Substitutions in a nanobody against an archaeal hydrolase

The target is L-2-amino-thiazoline-4-carboxylic acid hydrolase from Archaea: MTDLTDGERAEYFRRSYTAVDGLWFMKVEEMRGFEEALEADRRVWSVLPKIQARTLRTMLKADEGIEGLARCISAKHSAEGFDFEAEMDEDGRLLRLIISKCPWHELLVRSGREPLSERVGTTICNAEYAAWAAEFEGGDLKISFSLKSQICKGDQVCTFCFEESEAPRDP

The starting nanobody, numbered sequentially rather than by an antibody scheme, is: EVQLVESGGGLVQPGGSLTLSCAASGFSISDYVMAWYRQAPGKKRELVAFIHGNGNPGYMDSVKGRFTISRDNAKNSVYLQMNSLRAEDTAVYYCAALDLADFEPSWGQGTLVTVSS

Predicted complex (target, then binder):
């Protein structure tokens, strides 16, 4: 009987998590083609961030708004093996997430499918990070997402910007 | 030992046709996603076409309608039929086999295709 250490258990699940997503893509592509596989993957990543964000909000006791988003999304990227920096402006209304190493892009490079990375990355990251932003909105509080650069398009880093604003109020 | 050997490259005029072949040894291609890549001088290697074990193919936009990928599992071989060739198609063409268990391709040595007047 062998028990894995906490670190070994974390690595086992991290690898399994990546493998399951990649295999679903490849098997749907085999059955239905690239466009169907990409659409299915987009739909998964429109929902998975809600699960991840809600889990981390509970674990970290994080509130709505940019500060809660910054804490939870930083924990997600750290757990998933990204190299990144998170920067907040002085007013606490803008979060810049700067990614220098993306495990998903590395998988595309390693698998020899890097030429597909712009299509896959643009589609998935737009769905994923919009869903992250939405999970930290509340009441009159809104958070917009914009994608300023992507490794998948040949940029040196991914730059994701989240901006907090308030919905207009009735007088 | 896993080997992929490309052949069929050569000099061809614009508008012409060429068939590339890739013979595999040391493994059965039936379990692999097979693909063709190309690398023009000074450029990154790029995916051209791929074909799943069940015969379903995929093509990059730059070659769609002009190139056809196929496989013959009995001969353990993969082919790329290239029609309506353009100067932009000049490159070293590589055959690749992607094992889904580790998401890493095995590569051949390449065959040169030159499209020139």
């Amino acid at each position: 009987m062998t028990d894995l250490t906490d670190g070994e258990r974390a690595e086992y699940f991290r690898r399994s998590y990546t493998a399951v997503d990649g295999l679903w893509f490849m098997k749907v592509e085999e059955m239905r083609g690239f466009e169907e596989a990409l659409e299915a993957d987009r739909r998964v990543w429109s929902v998975l961030p809600k699960i991840q964000a809600r889990t981390l909000r509970t674990m970290l006791k994080a509130d709505e708004g940019i500060e809660g988003l910054a804490r939870c999304i930083s924990a997600k990227h750290s757990a998933e093996g990204f190299d990144f920096e998170a920067e907040m402006d002085e007013d606490g209304r803008l979060l810049r997430l700067i990614i220098s190493k993306c495990p998903w892009h590395e998988l595309l490079v390693r698998s020899g499918r890097e030429p597909l990375s712009e299509r896959v990355g643009t589609t998935i990251c737009n769905a994923e990070y919009a869903a992250w932003a939405a999970e930290f909105e509340g009441g009159d509080l809104k958070i917009s997402f914009s994608l300023k650069s992507q490794i998948c398009k040949g940029d040196q880093v991914c730059t994701f910007c989240f901006e907090e604003s308030e919905a207009p109020r009735d007088p | 030992e896993v080997q992929l050997v490309e052949s069929g490259g050569g000099l061809v005029q614009p508008g012409g046709s060429l068939t590339l072949s890739c013979a595999a040894s040391g493994f059965s291609i039936s379990d692999y996603v097979m693909a063709w890549y190309r690398q023009a001088p000074g450029k990154k290697r790029e995916l051209v076409a791929f074909i799943h074990g069940n015969g379903n193919p995929g093509y990059m936009d730059s070659v769609k309608g002009r190139f056809t990928i196929s496989r013959d599992n009995a001969k353990n071989s993969v082919y790329l039929q290239m029609n309506s060739l353009r100067a932009e198609d000049t490159a070293v063409y590589y055959c690749a086999a992607l094992d889904l268990a580790d998401f890493e391709p095995s590569w051949g040595q390449g065959t040169l295709v030159t499209v020139s007047s």

All structures and binding effects here are computed predictions, not measurements.

The first design makes the substitution V33I in CDR1, where valine only grazes the target's M26. Is it predicted to bind more poorly than its parent, the starting nanobody? Yes. Isoleucine merely brushes M26 and the target's R113. The binder's L98 and F103 gain some packing, so the contacts don't explain the loss.

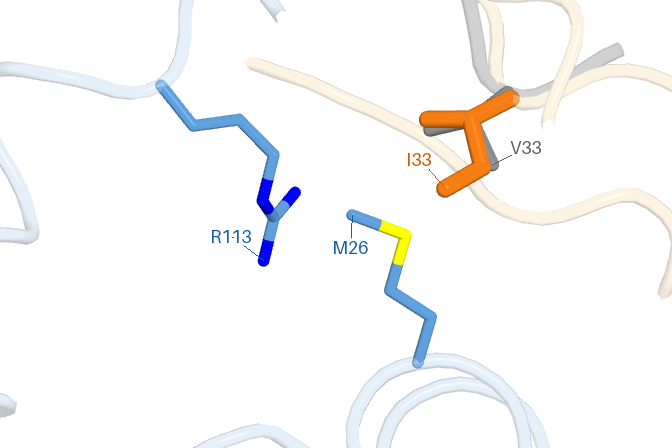
V33I beside target M26 and R113, with the old side chain gray, the new one orange and target residues blue. Here and below, any dashes link polar atoms that lie close in one sampled model; a bond that most other predictions lack is treated as absent in the text.

In CDR2, F50 rests against the target's E29, while H52 hydrogen-bonds to E29 and lies against it, M26 and E30. What do F50R and H52R together do? They greatly weaken predicted binding, leaving no reliable pose. Arginines look like natural partners for glutamates, but may be too long to fit here.

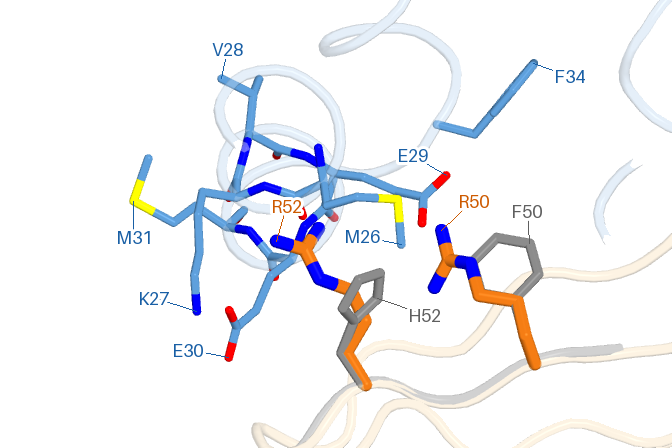
F50R and H52R laid onto the parent's pose, near target M26, E29 and E30.

Does H52Q, replacing only that histidine, bring stronger binding? No, predicted binding falls sharply, and the nanobody's placement becomes uncertain. Glutamine can hydrogen-bond too, which suggests that the ring's shape matters.

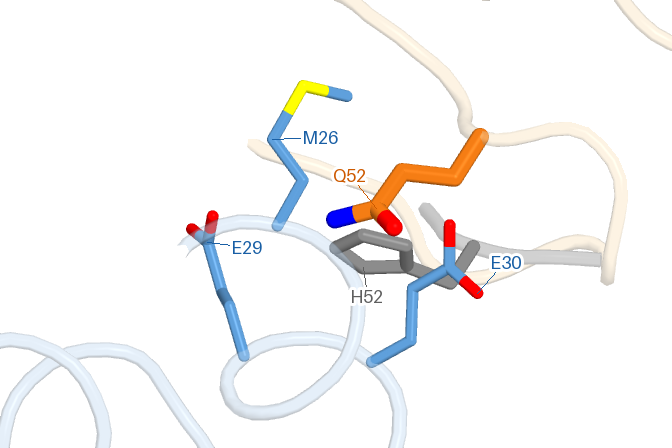
H52Q with target M26, E29 and E30.

G58 in CDR2 makes no lasting contact with the target. True or false: G58W leaves binding about the same? False; it is predicted to bind better, and becomes the parent. Tryptophan reaches the target's F34 and L116. Covering this hydrophobic patch probably outweighs losing the binder's K44 salt bridge to target E114 and its M60 contact with L116.

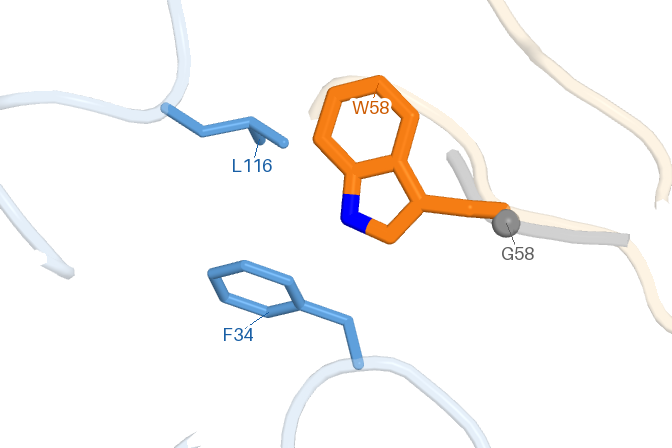
G58W with target F34 and L116.

Another CDR2 glycine, G53, just skims the target's E30. Would a colleague be right to expect poorer binding from G53F? Yes, the prediction is far poorer, with no dependable pose. There may be no room for a ring, or the loop may need glycine's flexibility.

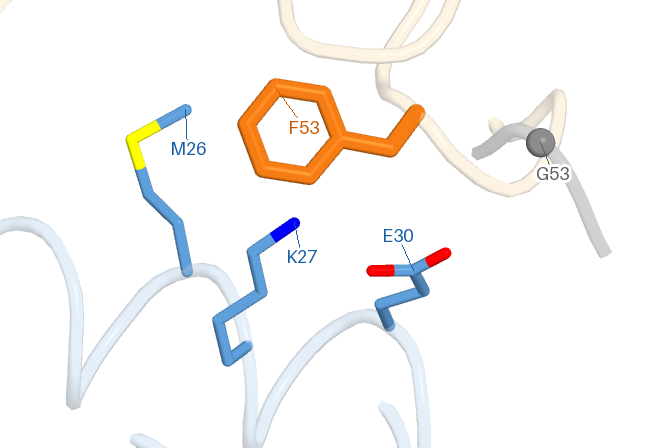
G53F with target M26, K27 and E30.

L98 in CDR3 sits against the target's S111. What does L98Y do? It weakens modelled binding severely. Tyrosine leans on the target's M26 instead, and the binder's D102 loses its backbone hydrogen bond to target R110, perhaps because the larger side chain displaces the loop.

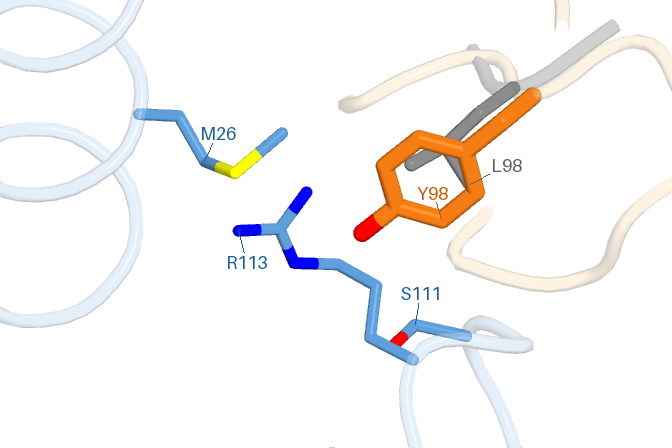
L98Y with target M26, S111 and R113.

N56 in CDR2 hydrogen-bonds to the target backbone at E29 and E30. Does N56S improve on the parent? No, predicted binding weakens. Serine makes only glancing contact with target E29, E30 and G33, and seems too short to keep those bonds. New packing between binder L98 and target M26 does not compensate.

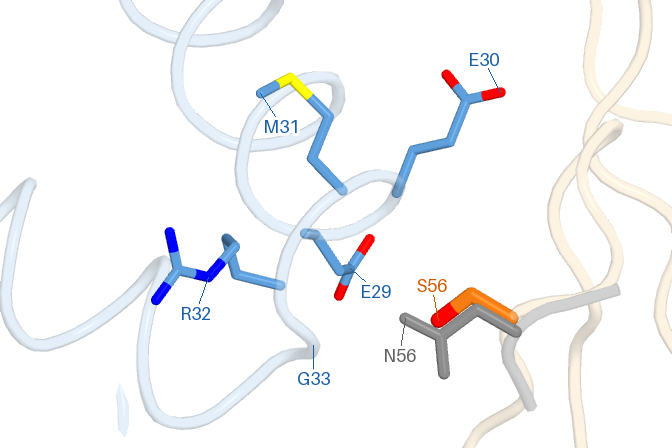
N56S beside target residues E29 through G33.

F50R now comes alone, replacing the ring that rests on the target's E29. Is it true that this design and the parent bind about equally? No, it is predicted to bind far worse and cannot be placed reliably. This substitution is damaging even with H52 intact, possibly because the target's positively charged R113 also lies nearby.

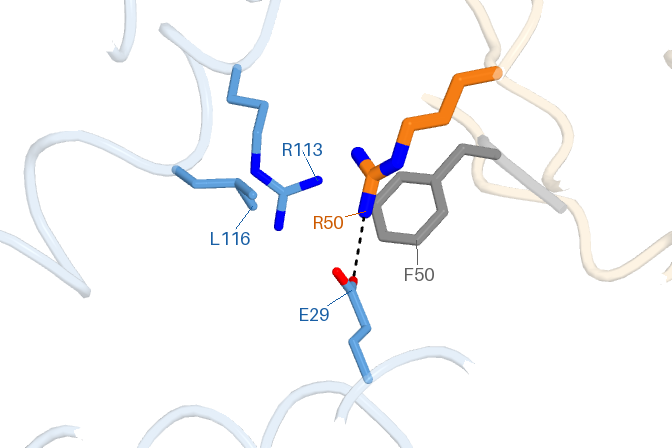
F50R with target E29, R113 and L116.

H52N puts a short amide where histidine meets the target's M26, E29 and E30. Should we expect poorer binding than the parent's? Yes, much poorer in the prediction, and no convincing complex emerges. Neither amide replaces histidine, whose ring probably supplies packing and hydrogen-bond geometry together.

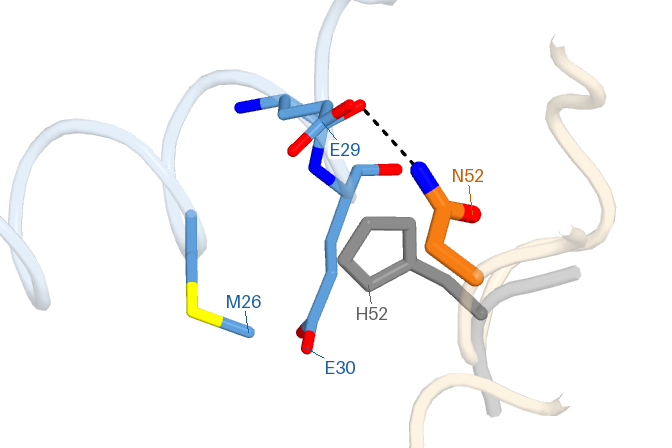
H52N with target M26, E29 and E30.

What happens when L98H replaces the leucine beside the target's S111? Computed binding drops steeply, and the pose is unresolved. Taken with tyrosine, this suggests that rings bearing polar groups suit the position poorly.

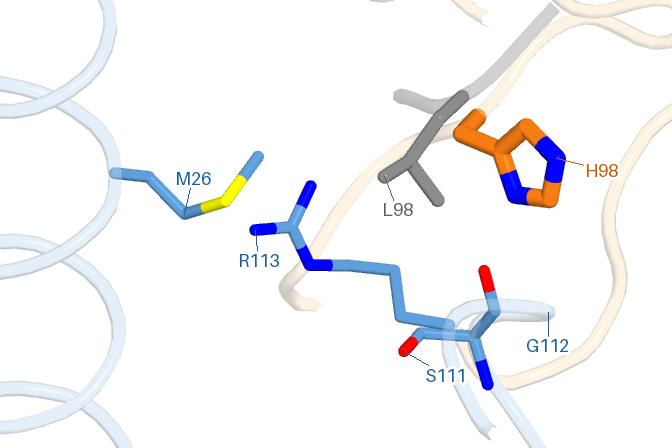
L98H with target M26, S111 and R113.

The next design pairs N56S with L100I. N56 bonds to the target backbone at E29 and E30, and L100 in CDR3 touches target M26. Does the pair strengthen binding? No, it is predicted to be far weaker, with no trustworthy pose. N56S alone costs less, so isoleucine's branching near the backbone may add harm, though L100I is not tested alone.

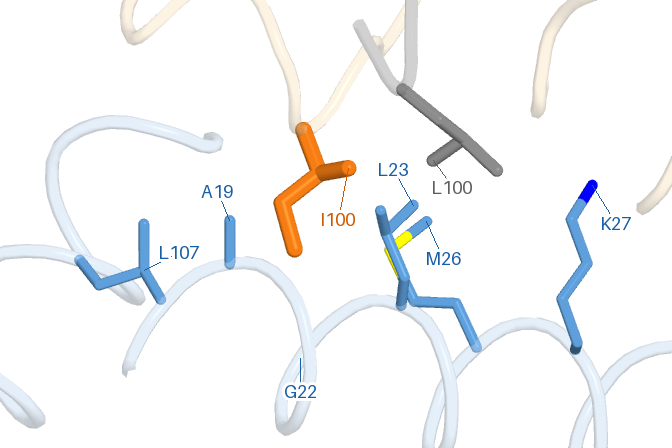
L100I with target residues including L23, M26 and L107.

N56M replaces that same asparagine, while P57T changes a CDR2 neighbor with no persistent target contact. True or false: this design matches the parent? False; predicted binding improves, and both substitutions carry forward. Methionine lies along the target's E30, R32 and G33, plausibly replacing hydrogen bonds with packing that serine cannot offer. T57 still makes no stable contact but could alter the loop, so the credit cannot be divided.

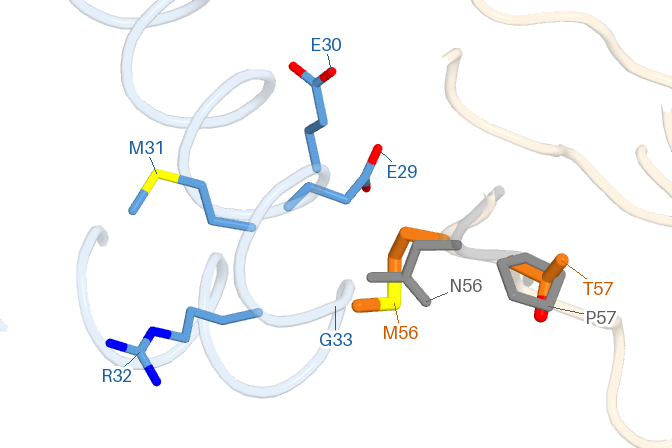
N56M and P57T beside target residues E29 through G33.

P105 in CDR3 rests on the target's S111. Is a colleague right to suspect that P105A binds more poorly? No, it is predicted to bind more strongly, and becomes the parent. Alanine keeps the S111 contact and adds a backbone-to-backbone hydrogen bond with target R110, likely using the amide hydrogen that proline lacks. The binder's W107 also meets target G112, although its F103 loses packing against S111.

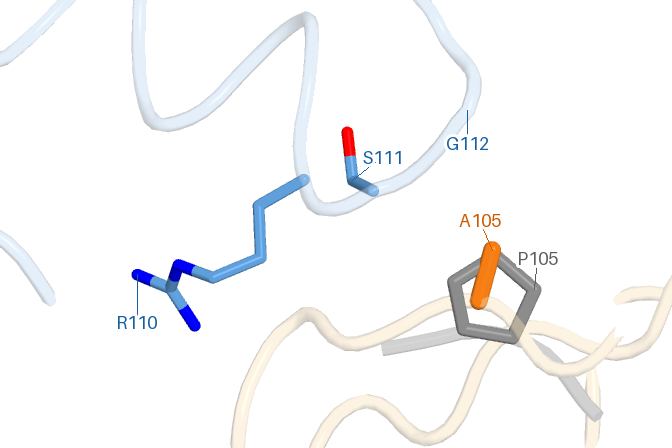
P105A with target R110, S111 and G112.

F103 in CDR3 nestles among the target's A19, G22, L23 and L107, and the binder's F50 contacts target E29. What do F50Q and F103D do together? They weaken predicted binding greatly. Glutamine hydrogen-bonds to target E29 and R113, but aspartate retains only L107. The binder also loses its H52 hydrogen bond to E29 and its E104 salt bridge to target R110. A charge in a hydrophobic patch is a plausible cause, though either substitution could contribute.

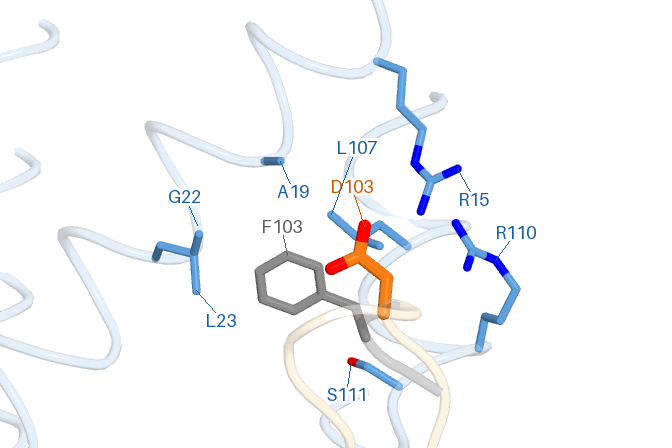
F103D with target residues including A19, G22, L23 and L107.

Does combining H52N, at the contact with target M26, E29 and E30, and L98I, beside target S111, bring stronger binding? No, modelled binding is far weaker, without a credible pose. H52N is already very damaging in an earlier parent, so this says little about L98I.

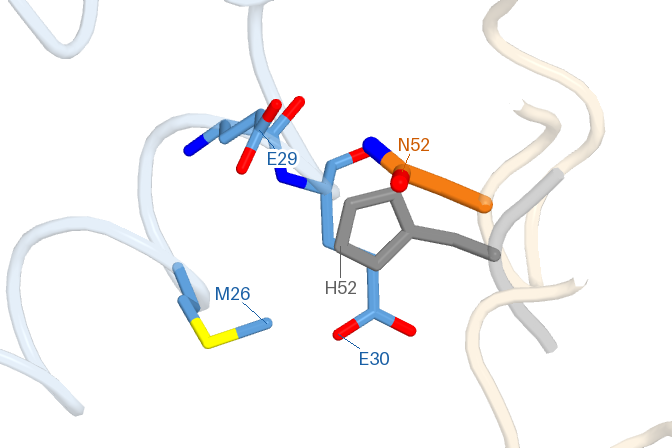
H52N from the paired design, with target M26, E29 and E30.

A105 touches the target's S111 and bonds backbone to backbone with R110. Is it fair to claim that A105H binds about as well? No, it is predicted to bind worse. Histidine hydrogen-bonds to the target backbone at R110 and G112 and presses against S111 and G112. The binder's W107 loses its G112 contact, suggesting that the larger residue crowds it out.

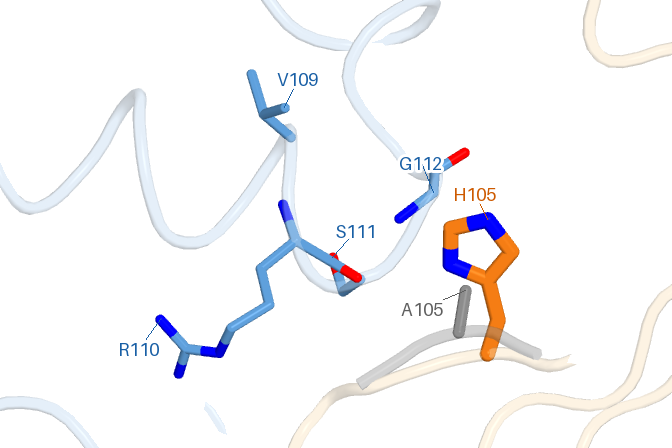
A105H beside target residues V109 through G112.

N54 in CDR2 touches the target's E30 and hydrogen-bonds to its backbone. Would you expect N54R to bind more poorly than the parent? Predicted binding is in fact comparable, and the parent stays. Arginine keeps the packing but loses the hydrogen bond, a cost that attraction to the glutamate might offset.

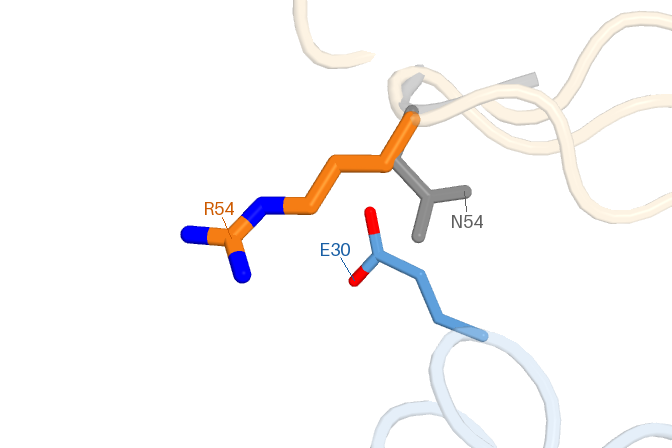
N54R with target E30.

What does N54S, shortening that same side chain at target E30, do? Nothing notable; predicted binding holds steady, and the parent is kept. Serine preserves the packing and hydrogen bonding, and also bonds to E30 through its own backbone. The position appears tolerant of different polar residues.

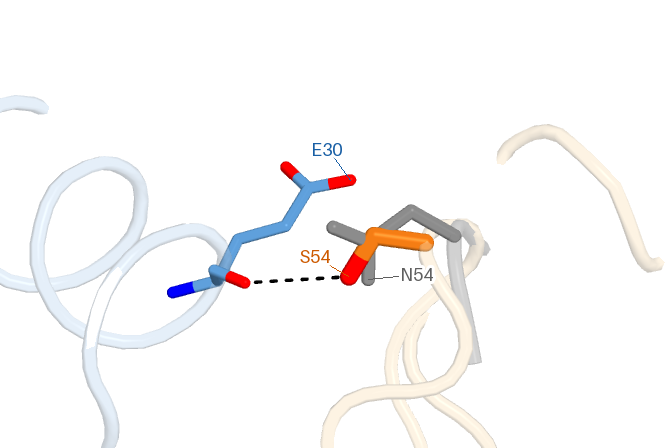
N54S with target E30.

The best design carries G58W, N56M, P57T and P105A. Its interface is confidently modelled, and it is predicted to bind far better than the starting nanobody: EVQLVESGGGLVQPGGSLTLSCAASGFSISDYVMAWYRQAPGKKRELVAFIHGNGMTWYMDSVKGRFTISRDNAKNSVYLQMNSLRAEDTAVYYCAALDLADFEASWGQGTLVTVSS

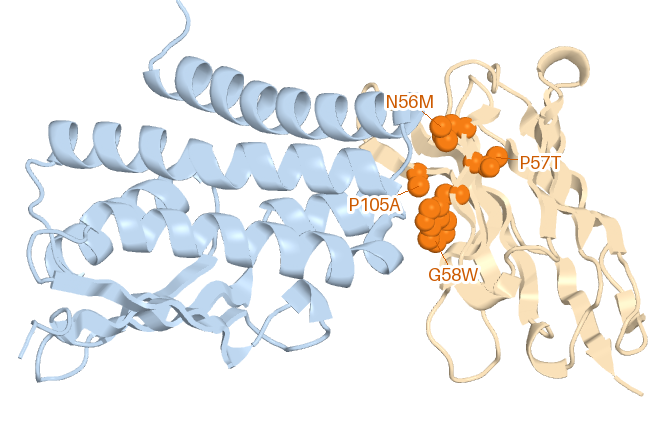
The final complex, with the target pale blue, the binder pale orange and the substituted side chains as orange spheres.

The predictions favor a binder whose CDR2 covers the target from M26 to F34. They favor keeping F50 and H52 against target E29 and glycine at 53, with a large aromatic at 58 to reach target F34 and L116. Methionine at 56 is favored in combination with threonine at 57, while position 54 accepts asparagine, serine or arginine.

In CDR3, the favored design keeps leucines at 98 and 100, F103 in the target's hydrophobic patch around L23 and L107, and E104 paired with target R110. Position 105 does best with a small residue whose backbone can hydrogen-bond. The framework adds Y37 and W107 against target G112, and L47 against target P115 and L116.

The predictions argue against arginine at 50, amides at 52, rings at 53 or 98, isoleucine at 33, serine at 56 and histidine at 105. Although the target presents glutamates, none of the added arginines improves predicted binding. The gains come with extra packing and backbone hydrogen bonding around an intact core.